Researcher: The target is a carrier domain-containing protein from Streptomyces phaeoluteigriseus, possibly just one domain of it: MNVEPSLTERRLIDEVIAPLLGFAPTELDRDLTELGVDSLKILHILDEAETLFAVEFAPSDLRTNLSVAGICAIIDRS

The starting binder is an antibody Fv: VH: QVQLVESGAEVKKPGSSVKVSCKASGGSFSRAALSWVRQAPGRGLEWMGRFVARWEILNYAQNFPGRVTITADKSTSTVYMELRSLTSDDTAVYYCARWDIPSYDDVWGQGTMVTVSS VL: AIRMTQSPSTLSASVGDRVTITCRASQTTGNSLAWYQQKPGKAPKLLIYDASKLASGVPSRFSGSGSGTEFTLTISSLQPDDFATYYCQQVDSSLRETFGQGTRLEIK

The two are predicted to dock like this:
Amino acid sequence: MNVEPSLTERRLIDEVIAPLLGFAPTELDRDLTELGVDSLKILHILDEAETLFAVEFAPSDLRTNLSVAGICAIIDRS
Amino acid sequence: QVQLVESGAEVKKPGSSVKVSCKASGGSFSRAALSWVRQAPGRGLEWMGRFVARWEILNYAQNFPGRVTITADKSTSTVYMELRSLTSDDTAVYYCARWDIPSYDDVWGQGTMVTVSS
Amino acid sequence: AIRMTQSPSTLSASVGDRVTITCRASQTTGNSLAWYQQKPGKAPKLLIYDASKLASGVPSRFSGSGSGTEFTLTISSLQPDDFATYYCQQVDSSLRETFGQGTRLEIK
Repeated sequence: MNVEPSLTERRLIDEVIAPLLGFAPTELDRDLTELGVDSLKILHILDEAETLFAVEFAPSDLRTNLSVAGICAIIDRS
Repeated sequence: QVQLVESGAEVKKPGSSVKVSCKASGGSFSRAALSWVRQAPGRGLEWMGRFVARWEILNYAQNFPGRVTITADKSTSTVYMELRSLTSDDTAVYYCARWDIPSYDDVWGQGTMVTVSS
Repeated sequence: AIRMTQSPSTLSASVGDRVTITCRASQTTGNSLAWYQQKPGKAPKLLIYDASKLASGVPSRFSGSGSGTEFTLTISSLQPDDFATYYCQQVDSSLRETFGQGTRLEIK
């Protein structure tokens, strides 16, 4: 069952991920590595997200699921 | 302008260790992925590992089990690669390489020749 | 670990020729593949990333294509400066990065 993206998820997708990848991912809970996003693009996404949302990701935050939803959960609890 | 300067050539005996340094200047140390790549004489490129300072992301190649340690000193913008239990098969040029996140431009160190002989 | 196999291992060609080098991965890599050029005594230089995107300053005679497990590097009209060794590299956030064994492009 697909859930509508949150406001944070929509911003991350529209302003960072889609411009970088050329498409908007629909599987928001799936790890970006499983969607074929290479390591440099993942680093780019994290860097842009820190700027856009004015947050700093801790190393421990990044040892878990690197999905759109997972990244946004980190952002929301900051 | 980003530059990577590696430590000087080394001659080592089998069974010893070597630690190669890579000092970055220009650009942001934390915003880059820095990899170690080696090349034996007349042979191809072999990826050894990657380090990203900002998030402490560290990945090692599987073909060096337990033999490679990558560390960094953020205050000096220097990354180190230590290879232990050296054999003659480890004779190679050791490169550090950096990929700039926004542009994907690559910058390489000049290479460090490590010779392992008895 | 993903194995990357390039073919041919050595290729002889003349200036003006169209050449194609193939890289095959043992497992799918999506489009996360790069191509590098290396001249003797020098560090490698990135040519292609994301299978088909030209790196900054790379001439348009270089092109890349492919996805999944099979990728190609094409030089449409070989120039004297293009005689070098070429490596493919799998760039994968969930698997270790791996280089192919290289293809040496020689003047005929």

What does the site look like?

Modeller: It is mostly helical, with hydrophobic Leu40, Leu43, Leu46, Phe57, Pro59 and Leu62 alongside His44 and charged Asp38, Lys41, Asp47, Glu48 and Glu50. Antibody residues carry HC or LC, for heavy or light chain, and are numbered sequentially along each; unprefixed residues are the target's. All structures and binding effects here are a prediction model's plausible guesses, not measurements.

Researcher: What happens with threonine in place of HC Pro102 and phenylalanine in place of HC Tyr104?

Modeller: Both are predicted to be tolerated, and the starting Fv remains the parent sequence. In CDR-H3, HC Tyr104 rests on Leu40 and hydrogen-bonds to the Lys41 backbone. Phenylalanine, lacking the hydroxyl, only grazes His44, so those contacts seem dispensable. The threonine brushes Asp47 much as the proline brushes His44.

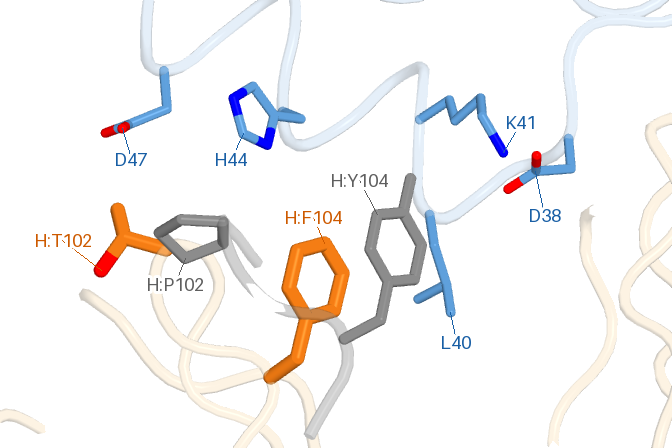
HC Pro102 to threonine and HC Tyr104 to phenylalanine near Leu40, Lys41, His44 and Asp47, with old side chains gray, new ones orange and target residues blue. Each close-up shows one of several predicted models, with close polar atoms joined by dashes; the text counts only contacts that most of the models share.

Researcher: And alanine in place of HC Trp55, again with phenylalanine in place of HC Tyr104?

Modeller: Computed binding goes down sharply, so neither is kept. HC Trp55, in CDR-H2, lies against Leu43, Leu46, Asp47, Glu50, Phe57 and Leu62 and hydrogen-bonds to Glu50. The mutant has no reliable docked position. Since the phenylalanine is tolerated in the previous design, the likely cause is replacing a broad ring with a methyl group.

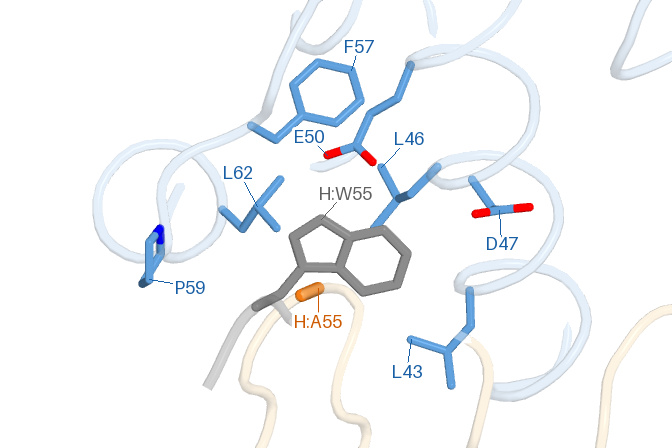
HC Trp55 to alanine, overlaid on the parent's pose near Leu43, Leu46, Phe57 and Leu62.

Researcher: What about glutamate in place of HC Ala33 and isoleucine in place of HC Arg50?

Modeller: The pair is predicted to be neutral and is set aside. HC position 33, in CDR-H1, stays marginal, while the isoleucine gives up the arginine's hydrogen bond to Ser39. The antibody shifts: HC Arg54 loses its salt bridge to Asp47 and HC Arg31 gains one to Glu50, so losses and gains may cancel.

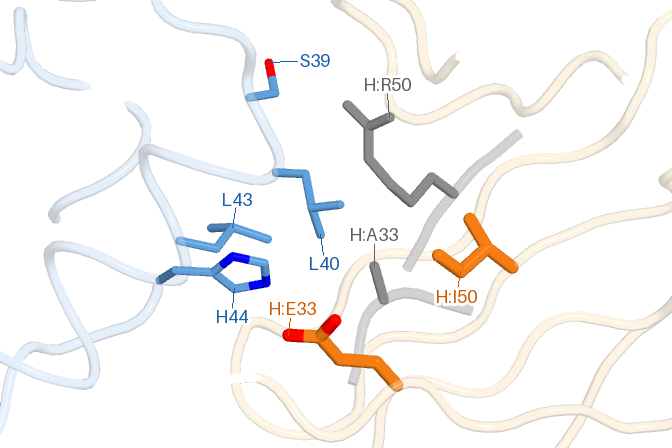
HC Ala33 to glutamate and HC Arg50 to isoleucine, with Ser39, Leu40, Leu43 and His44.

Researcher: How about arginine in place of HC Pro102 and isoleucine in place of LC Leu95?

Modeller: This design outperforms in silico and becomes the parent sequence. Where proline hardly reaches His44, arginine lies along His44 and Glu48, forms a salt bridge with Asp47, and hydrogen-bonds to Thr51 and the Asp47 backbone. A long, positive side chain suits this acidic stretch. LC position 95 has no steady contact either way, which points to the arginine, though neither mutation is tested alone.

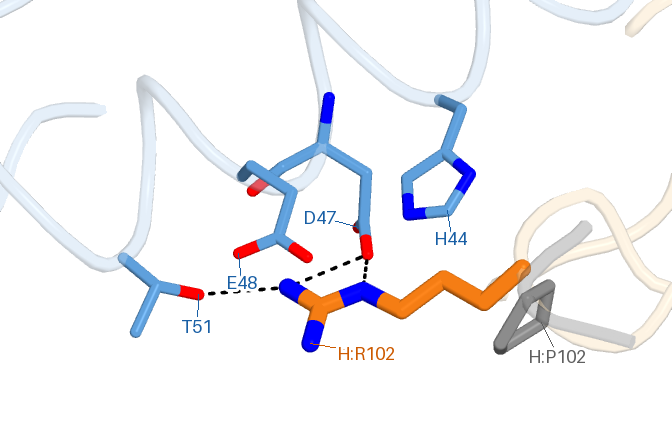
HC Pro102 to arginine, with His44, Asp47, Glu48 and Thr51.

Researcher: What does valine in place of LC Ser93 do?

Modeller: Computed binding holds level, and the serine stays. This CDR-L3 residue trades contact with Asp38 for contact with Thr33, apparently an even exchange.

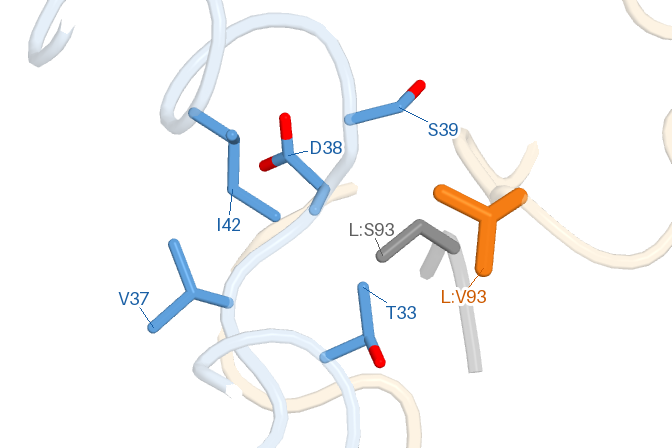
LC Ser93 to valine, near Thr33 and Asp38.

Researcher: And valine in place of HC Trp55 with arginine in place of LC Asp92?

Modeller: That is predicted to be severely damaging and is dropped. LC Asp92 only skims Gly36 and Asp38, whereas the tryptophan covers the hydrophobic patch, and the mutant cannot be placed with confidence. As with alanine, valine is probably too small, though the arginine may contribute.

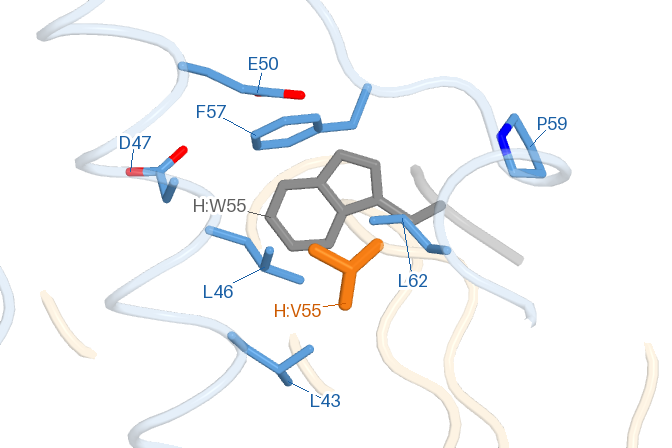
HC Trp55 to valine, overlaid on the parent's pose near Leu43, Leu46, Phe57 and Leu62.

Researcher: What about glutamate in place of HC Ile101 and histidine in place of HC Tyr104?

Modeller: The modelled interaction is about as strong as before, so the parent sequence stands. Isoleucine's packing against Leu43 and Asp47 gives way to glutamate's contact with His44 and salt bridge to Lys41. The histidine loses the tyrosine's hold on Leu40 and His44. The new charge pair, and HC Ile57 settling onto Leu43 and Leu62, may compensate.

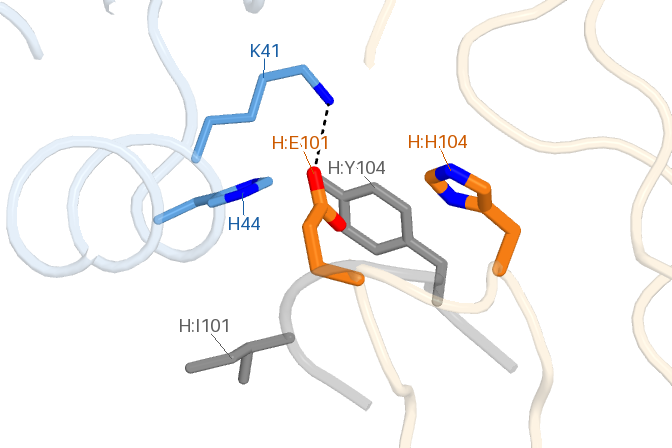
HC Ile101 to glutamate and HC Tyr104 to histidine near Lys41 and His44, with the old binder overlaid on the new pose.

Researcher: And tyrosine in place of HC Arg102 with glutamate in place of LC Asp50?

Modeller: They are predicted to be tolerated but are not adopted. Tyrosine loses the salt bridge and the Thr51 bond, yet covers His44, Asp47 and Glu48 and hydrogen-bonds to Asp47. Reach and hydrogen bonding may therefore matter more than charge. In CDR-L2, glutamate behaves like the aspartate, pairing with Lys41 while sitting near like-charged Asp38.

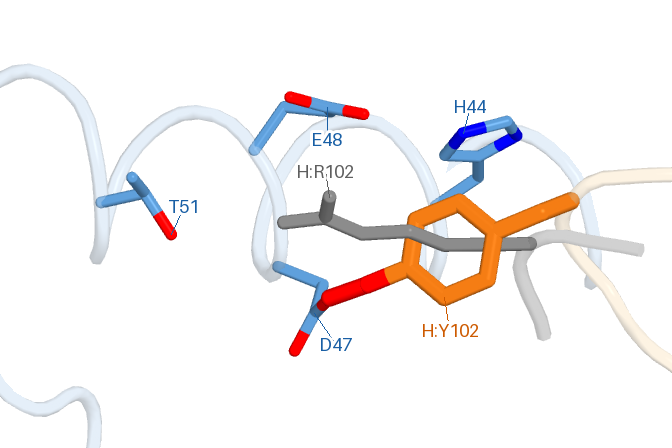
HC Arg102 to tyrosine, with His44, Asp47, Glu48 and Thr51.

Researcher: How do proline in place of HC Tyr104 and lysine in place of LC Ser93 fare?

Modeller: Computed binding hardly moves, and the parent sequence is unchanged. Proline gives up the tyrosine's contacts with Leu40 and His44, again suggesting they are optional. Lysine touches Thr33 as well as Asp38, but forms no salt bridge despite the opposite charge.

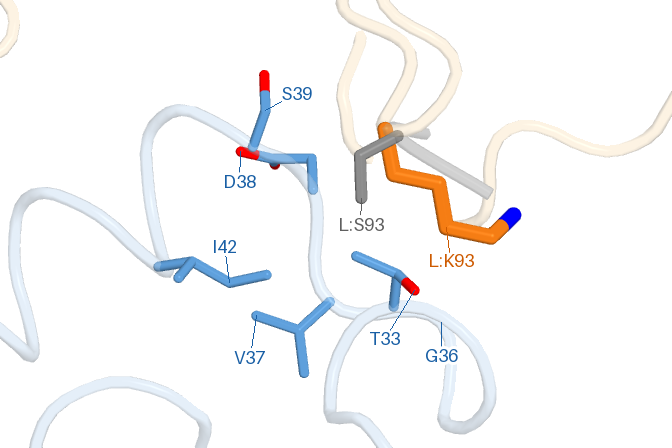
LC Ser93 to lysine, near Thr33 and Asp38.

Researcher: What about proline in place of HC Ile101 and isoleucine in place of LC Ser32?

Modeller: The predicted effect is neutral, so neither carries forward. Proline loses the packing against Leu43 and Asp47, but the backbone there hydrogen-bonds to His44. In CDR-L1, isoleucine still touches Asp38 without the serine's hydrogen bond. Neither original side chain looks essential.

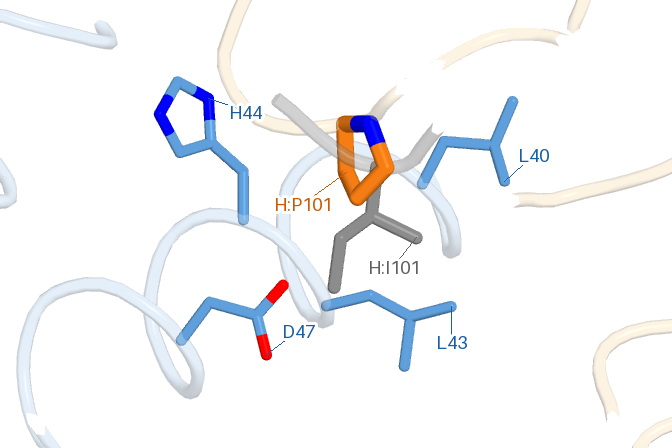
HC Ile101 to proline, with Leu40, Leu43, His44 and Asp47.

Researcher: And isoleucine in place of HC Val52?

Modeller: The modelled interaction gets much stronger, making this the parent sequence. Valine packs against Leu43, while the larger isoleucine only grazes Leu40 and Leu43. Around it in CDR-H2, HC Trp55 gains Pro59 and HC Ile57 gains Leu43 and Leu62, while hydrogen bonds from HC Arg50 to Ser39 and HC Trp55 to Glu50 disappear. The extra carbon may seat the loop better, but similar shifts occur in neutral designs, so contacts do not fully explain the gain.

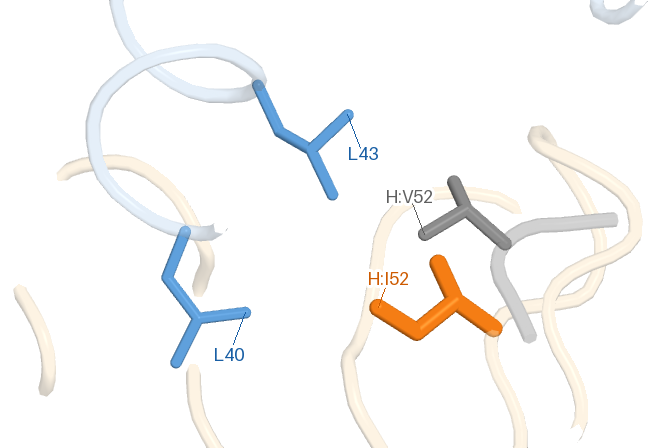
HC Val52 to isoleucine, beside Leu40 and Leu43.

Researcher: What does asparagine in place of LC Gly30 do?

Modeller: It leaves computed binding about the same, and the glycine stays. Glycine has no steady contact from this CDR-L1 position, and asparagine merely brushes Gly36 and Asp38, presumably too lightly to matter.

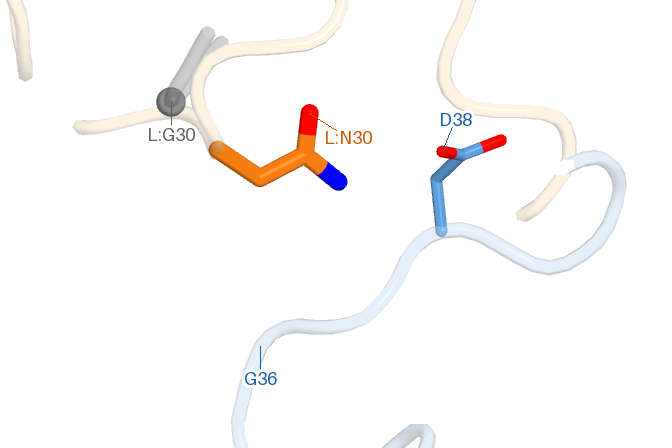
LC Gly30 to asparagine, beside Gly36 and Asp38.

Researcher: And threonine in place of HC Arg54?

Modeller: That is predicted to be strongly deleterious, so the arginine remains. It forms a salt bridge with Glu50 and hydrogen-bonds to the Phe57 backbone; short, uncharged threonine does neither. HC Trp55 also leaves Pro59, and HC Ile57 leaves Leu43 and Leu62, although some earlier contacts return. The arginine seems to anchor the loop beside the hydrophobic patch.

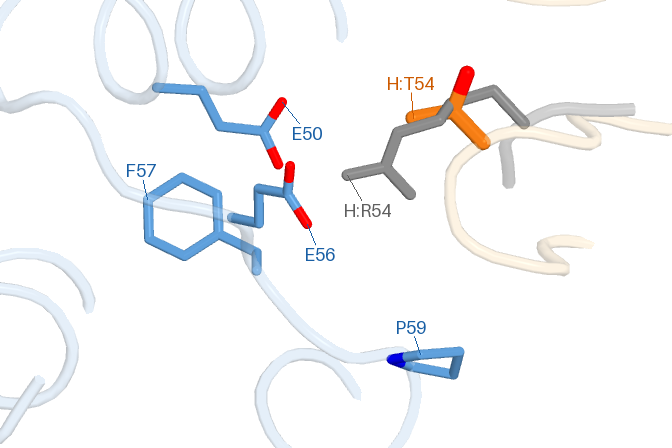
HC Arg54 to threonine, with Glu50, Glu56, Phe57 and Pro59.

Researcher: What about asparagine in place of LC Gly30 together with alanine in place of LC Ser32?

Modeller: Computed binding goes up, and both enter the parent sequence. The asparagine again just skims Gly36 and Asp38. Alanine rests against Asp38 instead of hydrogen-bonding to it, and HC Arg31 gains contact with Asp47. Asparagine alone is neutral, so the alanine makes the difference, possibly only in combination. Its small size may allow a closer fit, but the contacts leave the reason unclear.

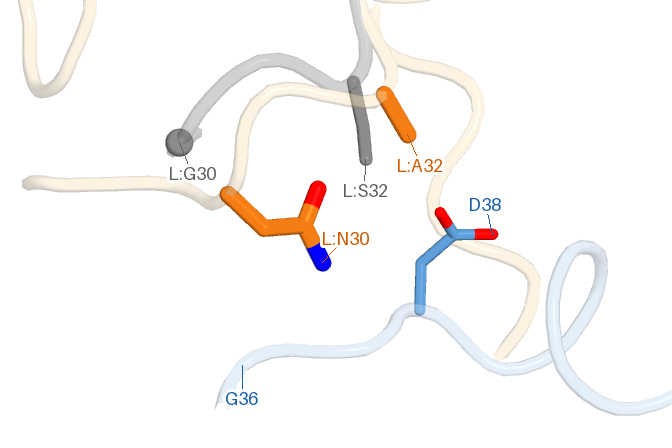
LC Ser32 to alanine and LC Gly30 to asparagine, beside Gly36 and Asp38.

Researcher: And leucine in place of HC Ile57 with aspartate in place of LC Ser94?

Modeller: This design performs on a par in silico and is not taken up. Leucine, equally large and hydrophobic, keeps the packing against Leu43 and Leu62. The aspartate barely reaches Ser39 from a position that otherwise has no steady contact.

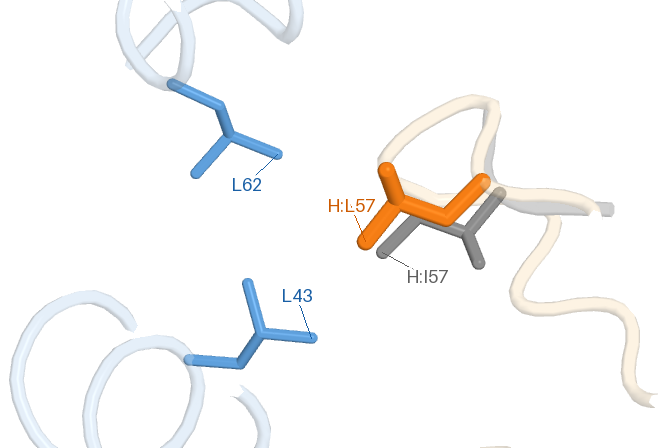
HC Ile57 to leucine, with Leu43 and Leu62.

Researcher: Which design comes out best overall?

Modeller: The one combining HC Ile52 and HC Arg102 with LC Asn30, LC Ala32 and LC Ile95. It far outperforms the starting Fv in silico, with a confidently modelled interface.

Its sequence is: VH: QVQLVESGAEVKKPGSSVKVSCKASGGSFSRAALSWVRQAPGRGLEWMGRFIARWEILNYAQNFPGRVTITADKSTSTVYMELRSLTSDDTAVYYCARWDIRSYDDVWGQGTMVTVSS VL: AIRMTQSPSTLSASVGDRVTITCRASQTTNNALAWYQQKPGKAPKLLIYDASKLASGVPSRFSGSGSGTEFTLTISSLQPDDFATYYCQQVDSSIRETFGQGTRLEIK

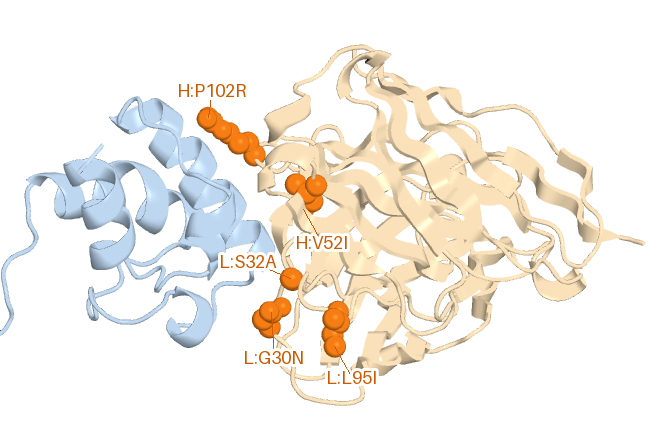
The whole final complex, with the target pale blue, the binder pale orange and side chains that differ from the start as orange spheres.

Researcher: So what does this target want from a binder?

Modeller: The predictions favor a large aromatic, HC Trp55, over Leu43, Leu46, Phe57, Pro59 and Leu62, supported by isoleucine at HC position 52 and isoleucine or leucine at HC position 57. Along the acidic edge, they favor HC Arg54 against Glu50 and a long hydrogen-bonding residue, arginine or tyrosine, at HC position 102 against His44, Asp47 and Glu48. Near Asp38, they favor small LC Ala32, at least alongside LC Asn30. HC positions 101 and 104 and LC position 93 accept varied chemistry. The changes to avoid are shrinking HC Trp55 and replacing HC Arg54 with a short, uncharged side chain.